Interviewer: The target is the exodeoxyribonuclease 7 small subunit from Corynebacterium nuruki: MTEPTQQQTFRPLDDLSYEQARDELVEVVKILELGQMSLDESLRYWERGEELAAYCGRYLDGASKKVEEALARRDGEGQGREQGPEQGQA

The starting nanobody, numbered sequentially along its chain, is: QVQLVESGGGLVQVGGSLRLSCVVSGSIFDISTVGWYRQAPGKRREMVADIYSGGSTNYAGSVKGRFTISRDNAKKTSYLQMNNVKPEDTGVYYCRLGPTDLYWGQGTQVTVSS

Predicted structure:
């Protein structure tokens, strides 16, 4: 029996788009639901699923922040808000 | 039990074309993404193209417009059509089934010569 090895994923999460990570996460769930693999294989899929889910969450947090900043820019244009601690611009 | 076998590699001249095949044994092929990766000597393995079970595709920028990934679920096979090849395309090409590092083929060598 070959010993388990610690191998790096050849496709690091940083190289994945959000859509790719989301689709891989869905795929992981579907494959786990089939239950046609060994315990070791299932654990690998589960671990990858956790990595993908965390990545998707971080990506969405970043996208939410960009949307908030864009909306604040549009509101600032209409209202001229200057009361931020670091922001006093028109 | 999942096994992947790549084939179709070989010597090809700059500007030429080559078609790689990846035959997969295993019931999960139809619902799995297939990825093609390549590794040049002294470099890390890098993504070339993906095709999802629904048929949508993604490509590395370096191969966009030159390579086409496809799949035939009836034959449990993915193809990588390599057109207008360049010297930097030289390397060992691997297919991967799914989003993990569990299921890889043993690779097929592609050598681009002038």
């Amino acid at each position: 029996m070959t010993e388990p090895t610690q191998q790096q994923t050849f496709r690091p999460l940083d190289d994945l788009s959000y859509e790719q990570a989301r689709d891989e996460l869905v795929e992981v769930v579907k494959i786990l639901e089939l239950g046609q693999m060994s315990l070791d294989e299932s654990l690998r899929y589960w671990e990858r699923g956790e990595e993908l889910a965390a990545y998707c969450g971080r990506y969405l947090d970043g996208a939410s922040k960009k949307v908030e900043e864009a909306l604040a820019r549009r509101d600032g244009e209409g209202q001229g808000r200057e009361q931020g601690p670091e922001q006093g611009q028109a | 039990q999942v096994q992947l076998v790549e084939s179709g590699g070989g010597l090809v001249q700059v500007g030429g074309s080559l078609r790689l095949s990846c035959v997969v044994s295993g019931s999960i092929f139809d619902i799995s993404t297939v990825g093609w990766y390549r590794q040049a000597p002294g470099k890390r393995r890098e993504m070339v193209a993906d095709i999802y079970s629904g048929g949508s595709t993604n490509y590395a920028g370096s191969v966009k417009g030159r390579f086409t990934i496809s799949r035939d679920n009836a034959k449990k096979t993915s193809y990588l059509q390599m057109n207008n090849v360049k010297p930097e395309d030289t390397g060992v090409y691997y297919c991967r089934l799914g989003p993990t590092d569990l299921y890889w083929g043993q690779g097929t060598q592609v050598t681009v010569s002038s």

What is the site like?

Designer: It is mostly helical, mixing acidic residues such as Asp23, Glu24 and Glu27 with Ile31, Leu34 and Tyr45, while a loop supplies Phe10 and Arg11. All structures and binding changes here are computed, not measured.

Interviewer: Do S32R and T33S, in CDR1, reduce the nanobody's hold?

Designer: No, the predicted hold becomes far firmer. The starting design has no reliable pose. Now Arg32 lies against target Ile31 and hydrogen-bonds to target Tyr45, while Ser33 makes a backbone hydrogen bond with target Glu27. The replacements share the credit, and this becomes the parent sequence.

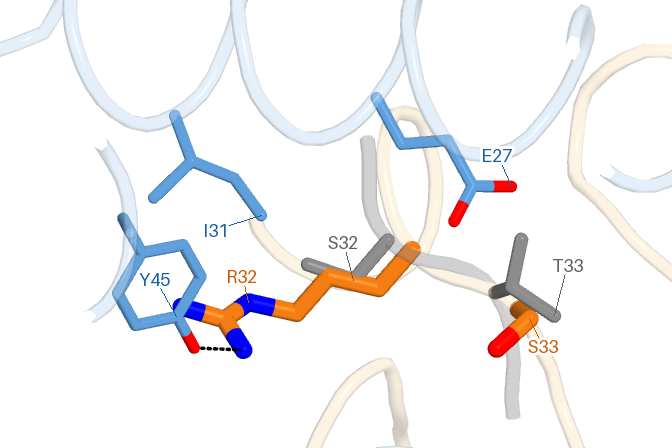
S32R and T33S near target Glu27, Ile31 and Tyr45, with old side chains gray, new ones orange and target residues blue. Dashes in these pictures mark polar contacts in a single prediction; some don't hold up in repeat predictions, and the text doesn't count them.

Interviewer: Would adding N58D, in CDR2, improve the parent sequence?

Designer: Yes, an improvement is predicted, and it is kept. Like asparagine, Asp58 rests on target Gln20, but its charge adds a salt bridge to target Arg11, the likely gain. Binder Tyr52 also switches its hydrogen bond from target Glu24 to Arg11.

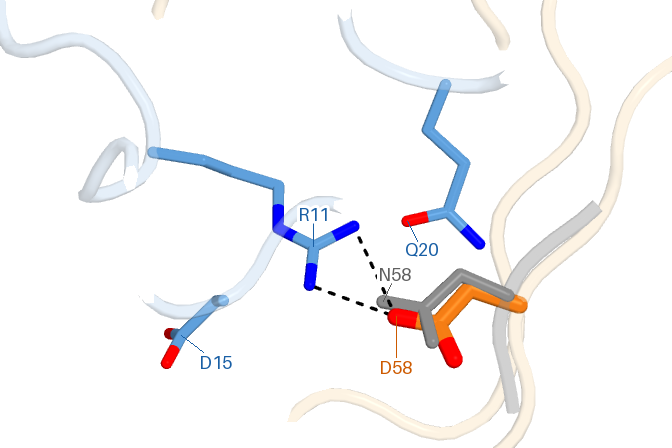
N58D with target Arg11, Asp15 and Gln20.

Interviewer: Characterise the effect of Y52F with D101Q.

Designer: Favourable: modelled binding improves, and both carry forward. Phe52 gives up the hydrogen bond to target Arg11 but still covers Gln20, Asp23 and Glu24. In CDR3, Gln101 keeps only aspartate's backbone-to-backbone bond with target Thr9, yet spreads across Gln8, Thr9 and Phe10. Binder Thr100 loses target Gln8. Broader packing may outweigh the lost hydrogen bonds, though neither replacement is tested alone.

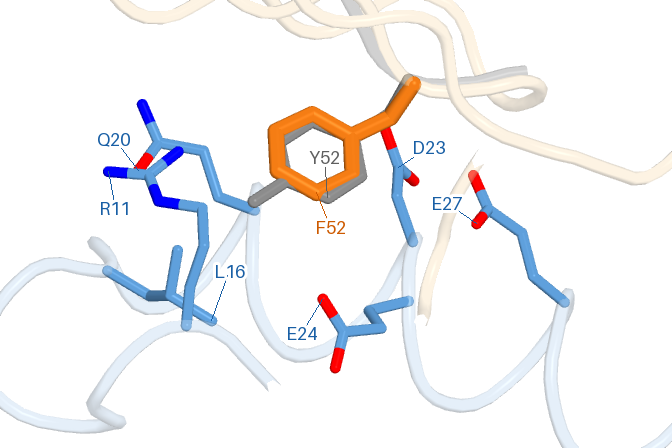
Y52F with target Arg11, Gln20, Asp23 and Glu24.

Interviewer: If the parent sequence acquires I28V and T57P, which way does binding move?

Designer: Sharply downward, the prediction says. Val28 still meets target Leu34, but Pro57 loses threonine's backbone hydrogen bond to target Gln20, and binder Ser56 loses its bonds to target Asp23. Proline, rigid and lacking a backbone NH, may disturb this stretch of CDR2.

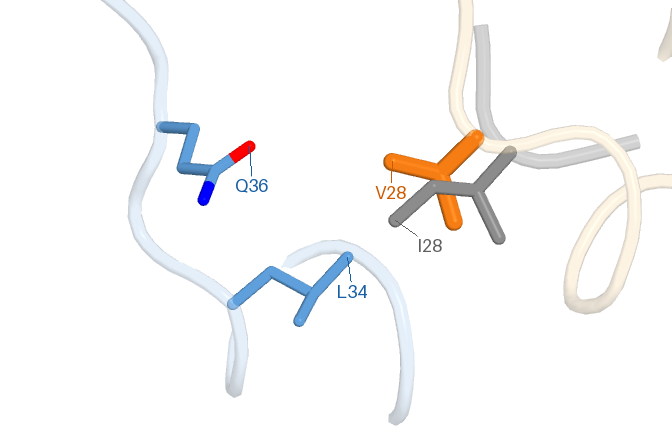
I28V with target Leu34 and Gln36.

Interviewer: Does Y103G loosen the hold?

Designer: Yes, greatly, in the model. Tyr103 only grazes target Glu41, so losing that contact explains little. However, binder Gln101 also lets go of target Thr9, suggesting that flexible glycine unsettles CDR3.

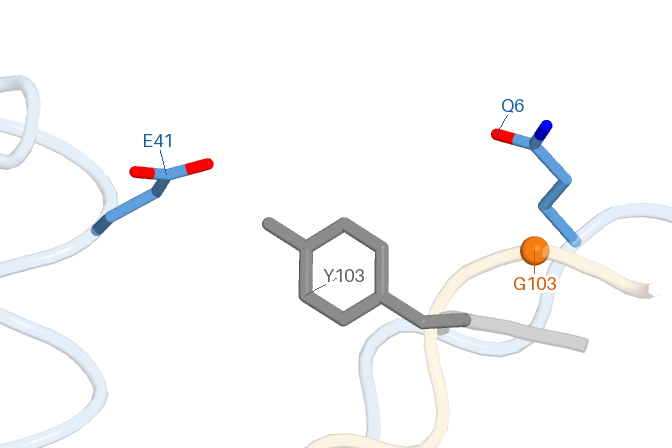
Y103G with target Gln6 and Glu41.

Interviewer: Would R32T be an upgrade?

Designer: No, a large predicted setback. Thr32 only brushes target Glu27 and Ile31, and the bond from this position to target Tyr45 is gone. New contacts elsewhere do not compensate. Arginine's long arm and polar tip seem to matter together.

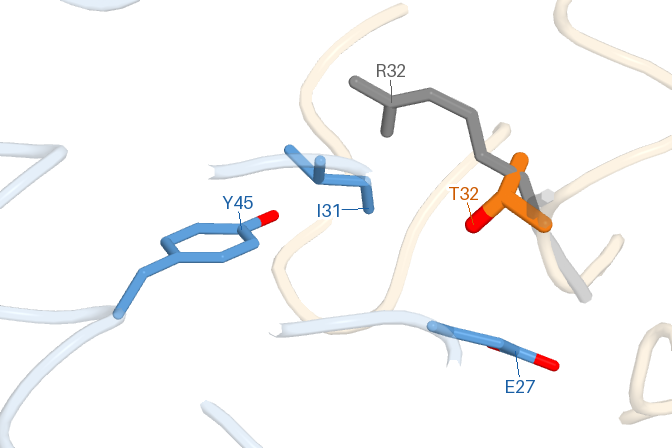
R32T with target Glu27, Ile31 and Tyr45.

Interviewer: How would you characterise S33Y with P99L?

Designer: Very unfavourable: computed binding suffers, and no dependable pose remains. In the parent sequence, Ser33 bonds to target Glu27, and Pro99 nestles against target Phe10, Glu24, Ile31 and Tyr45. Either larger side chain could crowd the interface.

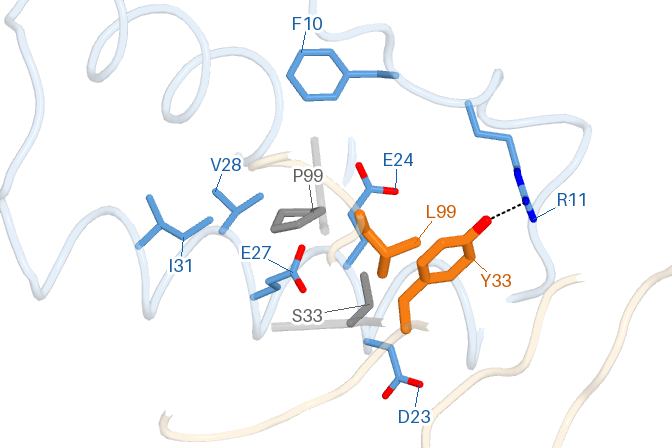
S33Y and P99L with target Phe10, Glu24, Glu27 and Ile31.

Interviewer: Suppose it takes on S53T and D58S. Where does binding go?

Designer: Most likely far down. Thr53 preserves serine's hydrogen bonds and packing with target Glu27. Ser58, though, loses the salt bridge to target Arg11 and scarcely reaches Gln20. The missing charge is the likelier cause, consistent with the N58D round.

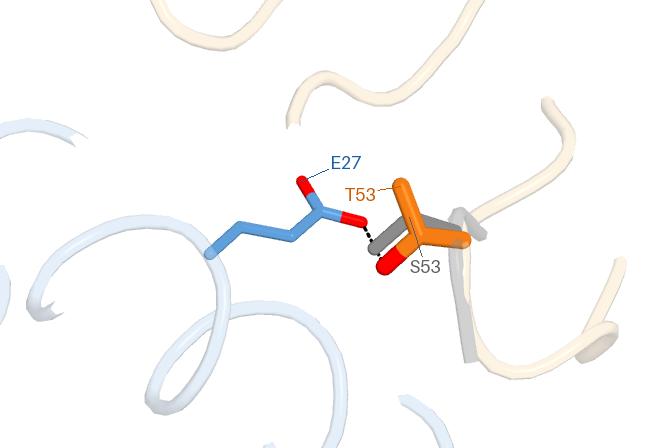
S53T with target Glu27.

Interviewer: Does P99M weaken the grip?

Designer: Yes, the predicted grip is much weaker, and the model cannot place the binder with confidence. Methionine is hydrophobic too, so proline's compact shape or its restraint on CDR3 probably matters beside target Phe10 and Tyr45.

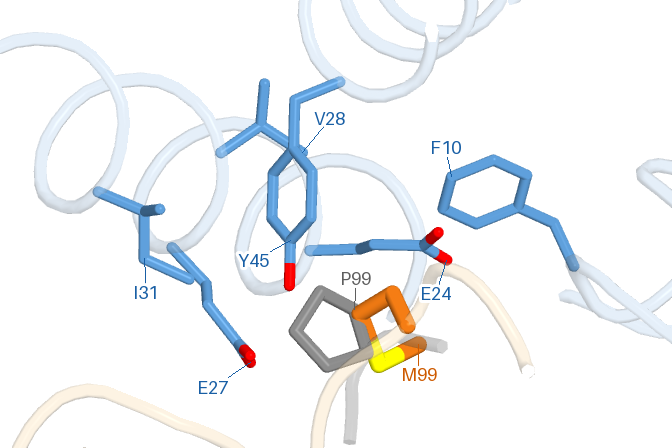
P99M with target Phe10, Glu24, Ile31 and Tyr45.

Interviewer: Would switching to R32S help?

Designer: No, it is a major setback in the model, leaving no trustworthy pose. Serine is presumably too short to reach target Ile31 and Tyr45 as arginine does. This reversal also shows that binder Ser33 cannot sustain the predicted interface without Arg32.

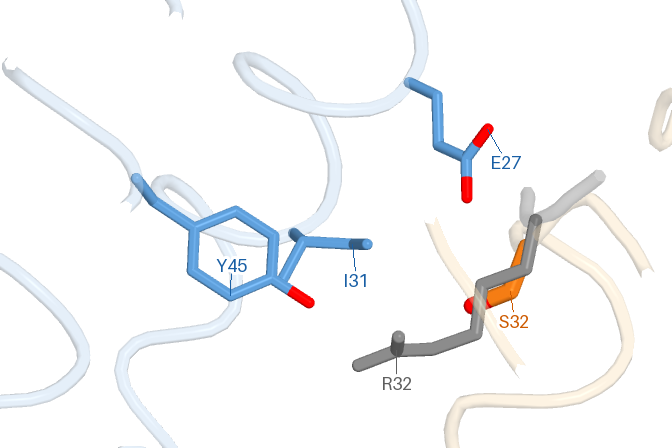
R32S with target Glu27, Ile31 and Tyr45.

Interviewer: Describe the effect of S33R with Y103E.

Designer: Strongly unfavourable for predicted binding, with no settled pose. Arginine might seem suited to target Glu27, but may not fit where serine sits. Glu103 could also be repelled by target Glu41, which tyrosine grazes. Their effects cannot be separated.

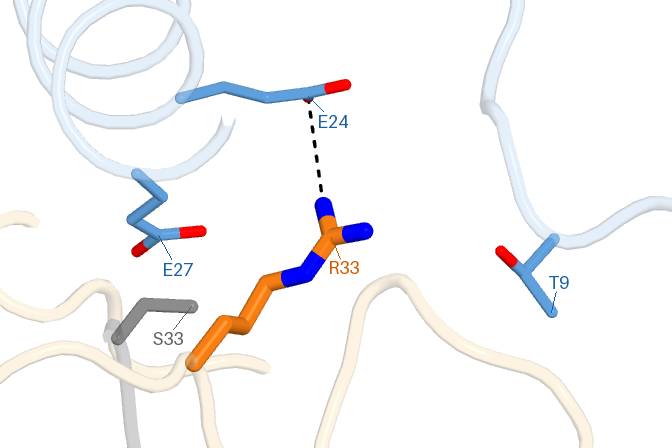
S33R with target Thr9, Glu24 and Glu27.

Interviewer: With G54W and P99L, which direction does binding take?

Designer: Downward, by the prediction. Gly54 hardly meets target Asp23, whereas Trp54 covers Asp23, Val26, Glu27 and Lys30. Leu99 keeps target Phe10 and Glu24 and adds Glu27, but loses Ile31 and Tyr45. Binder Ser53 also drops its backbone bond to target Glu27. The added surface apparently does not repay these losses, though leucine at 99 does allow a pose here.

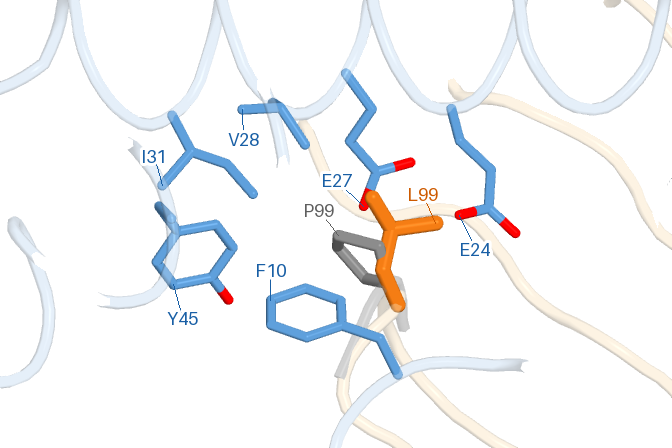
P99L with target Phe10, Glu24, Glu27, Ile31 and Tyr45.

Interviewer: Do D50T and F52L, both in CDR2, reduce the hold?

Designer: Yes, the computed hold falls steeply, and the pose becomes uncertain. Threonine cannot reproduce Asp50's salt bridge to target Arg11, and leucine lacks the flat ring that Phe52 lays on target Gln20, Asp23 and Glu24. Either could be responsible.

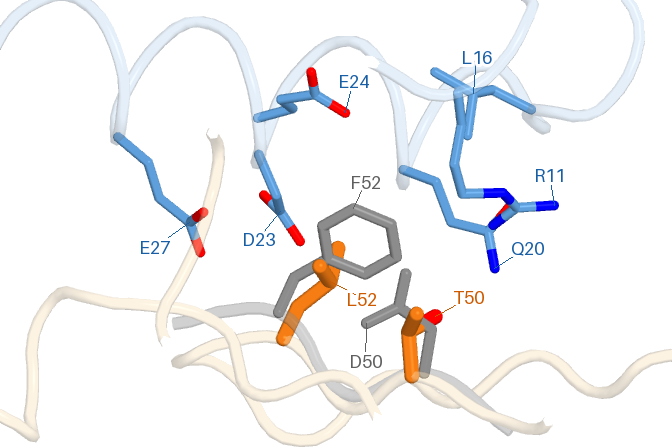
D50T and F52L with target Arg11, Gln20, Asp23 and Glu24.

Interviewer: Would R32Y with D50S improve on the parent sequence?

Designer: No, a large setback is expected. Tyr32 retains the packing on target Ile31 but not the bond to Tyr45, and Ser50 makes only glancing contact with target Arg11. Binder Ser53 also loses target Glu27. Bulk and hydroxyl groups seem poor substitutes for these charged side chains.

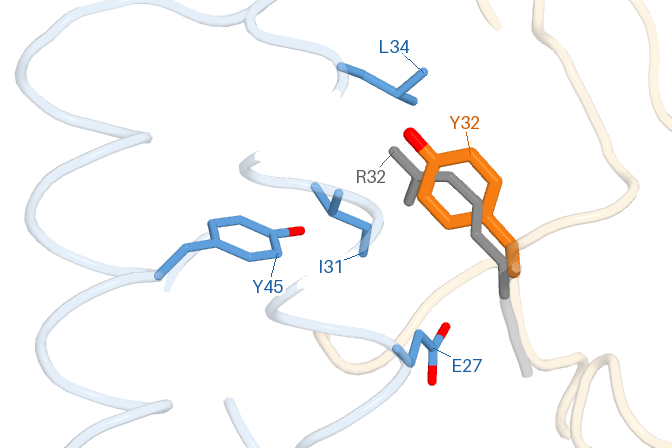
R32Y with target Glu27, Ile31, Leu34 and Tyr45.

Interviewer: Characterise P99F with Q101S, both in CDR3.

Designer: Very unfavourable: modelled binding suffers, and no credible pose emerges. Phenylalanine may overfill proline's place, while serine offers less to lay along target Gln8, Thr9 and Phe10. Without a pose, that remains conjecture.

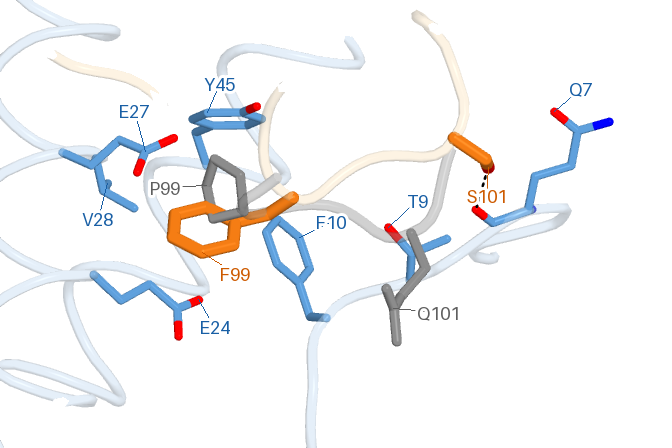
P99F and Q101S with target Thr9, Phe10, Glu24 and Tyr45.

Interviewer: If I31L and R32S go in, where does binding head?

Designer: Far lower, most likely. Binder Leu31 keeps isoleucine's contacts with target Lys30 and Ile31 and adds Leu34. Ser32 only skims target Glu27 and Ile31, with no bond to Tyr45. A pose survives, but the extra packing does not appear to replace arginine.

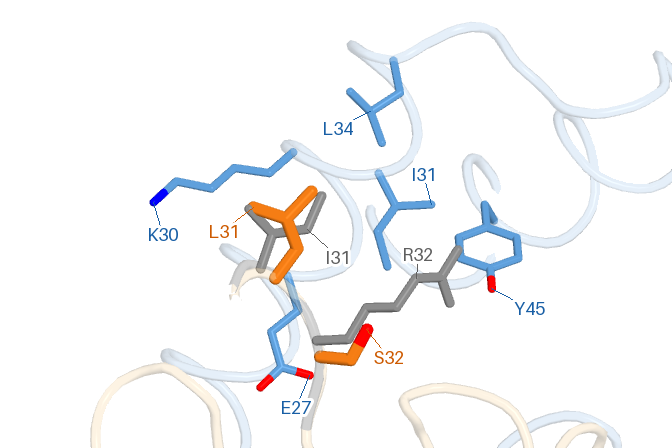
I31L and R32S with target Lys30, Ile31, Leu34 and Tyr45.

Interviewer: Do F52I and T100S weaken the hold?

Designer: Yes, substantially, according to the prediction. Ile52 keeps target Gln20 and Asp23 but loses Glu24, while Ser100 keeps target Phe10 but loses Tyr45. Binder Ser56 also loses its backbone bond to target Asp23. Both smaller side chains plausibly leave gaps.

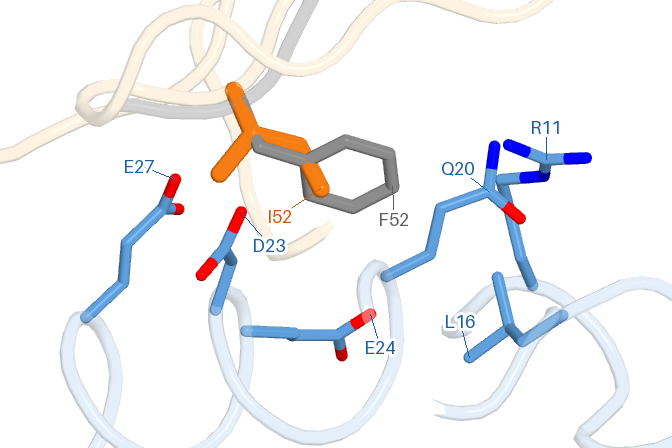
F52I with target Gln20, Asp23 and Glu24.

Interviewer: Would T100P make a better binder?

Designer: No, it is a severe predicted setback, without a reliable pose. Thr100 sits against target Phe10 and Tyr45, and a second proline straight after binder Pro99 may bend CDR3 away from them.

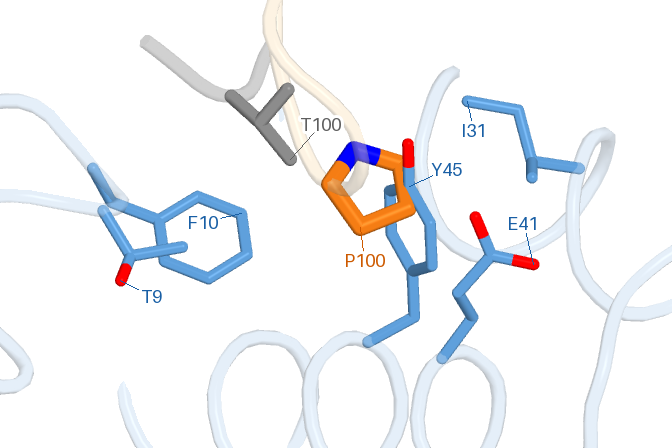
T100P laid onto the earlier design's pose, with target Thr9, Phe10 and Tyr45.

Interviewer: Which design comes out best overall?

Designer: The one carrying S32R, T33S, Y52F, N58D and D101Q. It is predicted to bind far better than the start, with a confidently modelled interface: QVQLVESGGGLVQVGGSLRLSCVVSGSIFDIRSVGWYRQAPGKRREMVADIFSGGSTDYAGSVKGRFTISRDNAKKTSYLQMNNVKPEDTGVYYCRLGPTQLYWGQGTQVTVSS

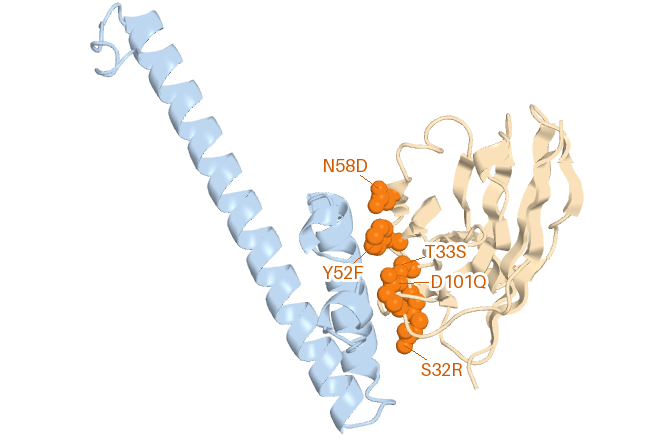
The final complex, target pale blue and binder pale orange, with side chains that differ from the start as orange spheres.

Interviewer: So what does this target want from a binder?

Designer: In CDR1, the predictions favour arginine at 32, reaching target Ile31 and Tyr45, and a small serine at 33 beside target Glu27. Isoleucines at 28 and 31 supply hydrophobic packing.

In CDR2, they favour aspartates at 50 and 58 paired with target Arg11, and an aromatic ring at 52 across target Gln20, Asp23 and Glu24. Binder Ser53, Ser56 and Thr57 hydrogen-bond along that helix.

In CDR3, they favour Pro99 and Thr100 against target Phe10 and Tyr45, Gln101 along target Thr9, and keeping Tyr103.

The clearest things to avoid are short side chains at 32, methionine at 99, proline at 100 and glycine at 103. Neutralising either aspartate, enlarging 33 or 99, shrinking 52 and placing proline at 57 also fare poorly in the predictions, though that evidence comes mostly from paired replacements.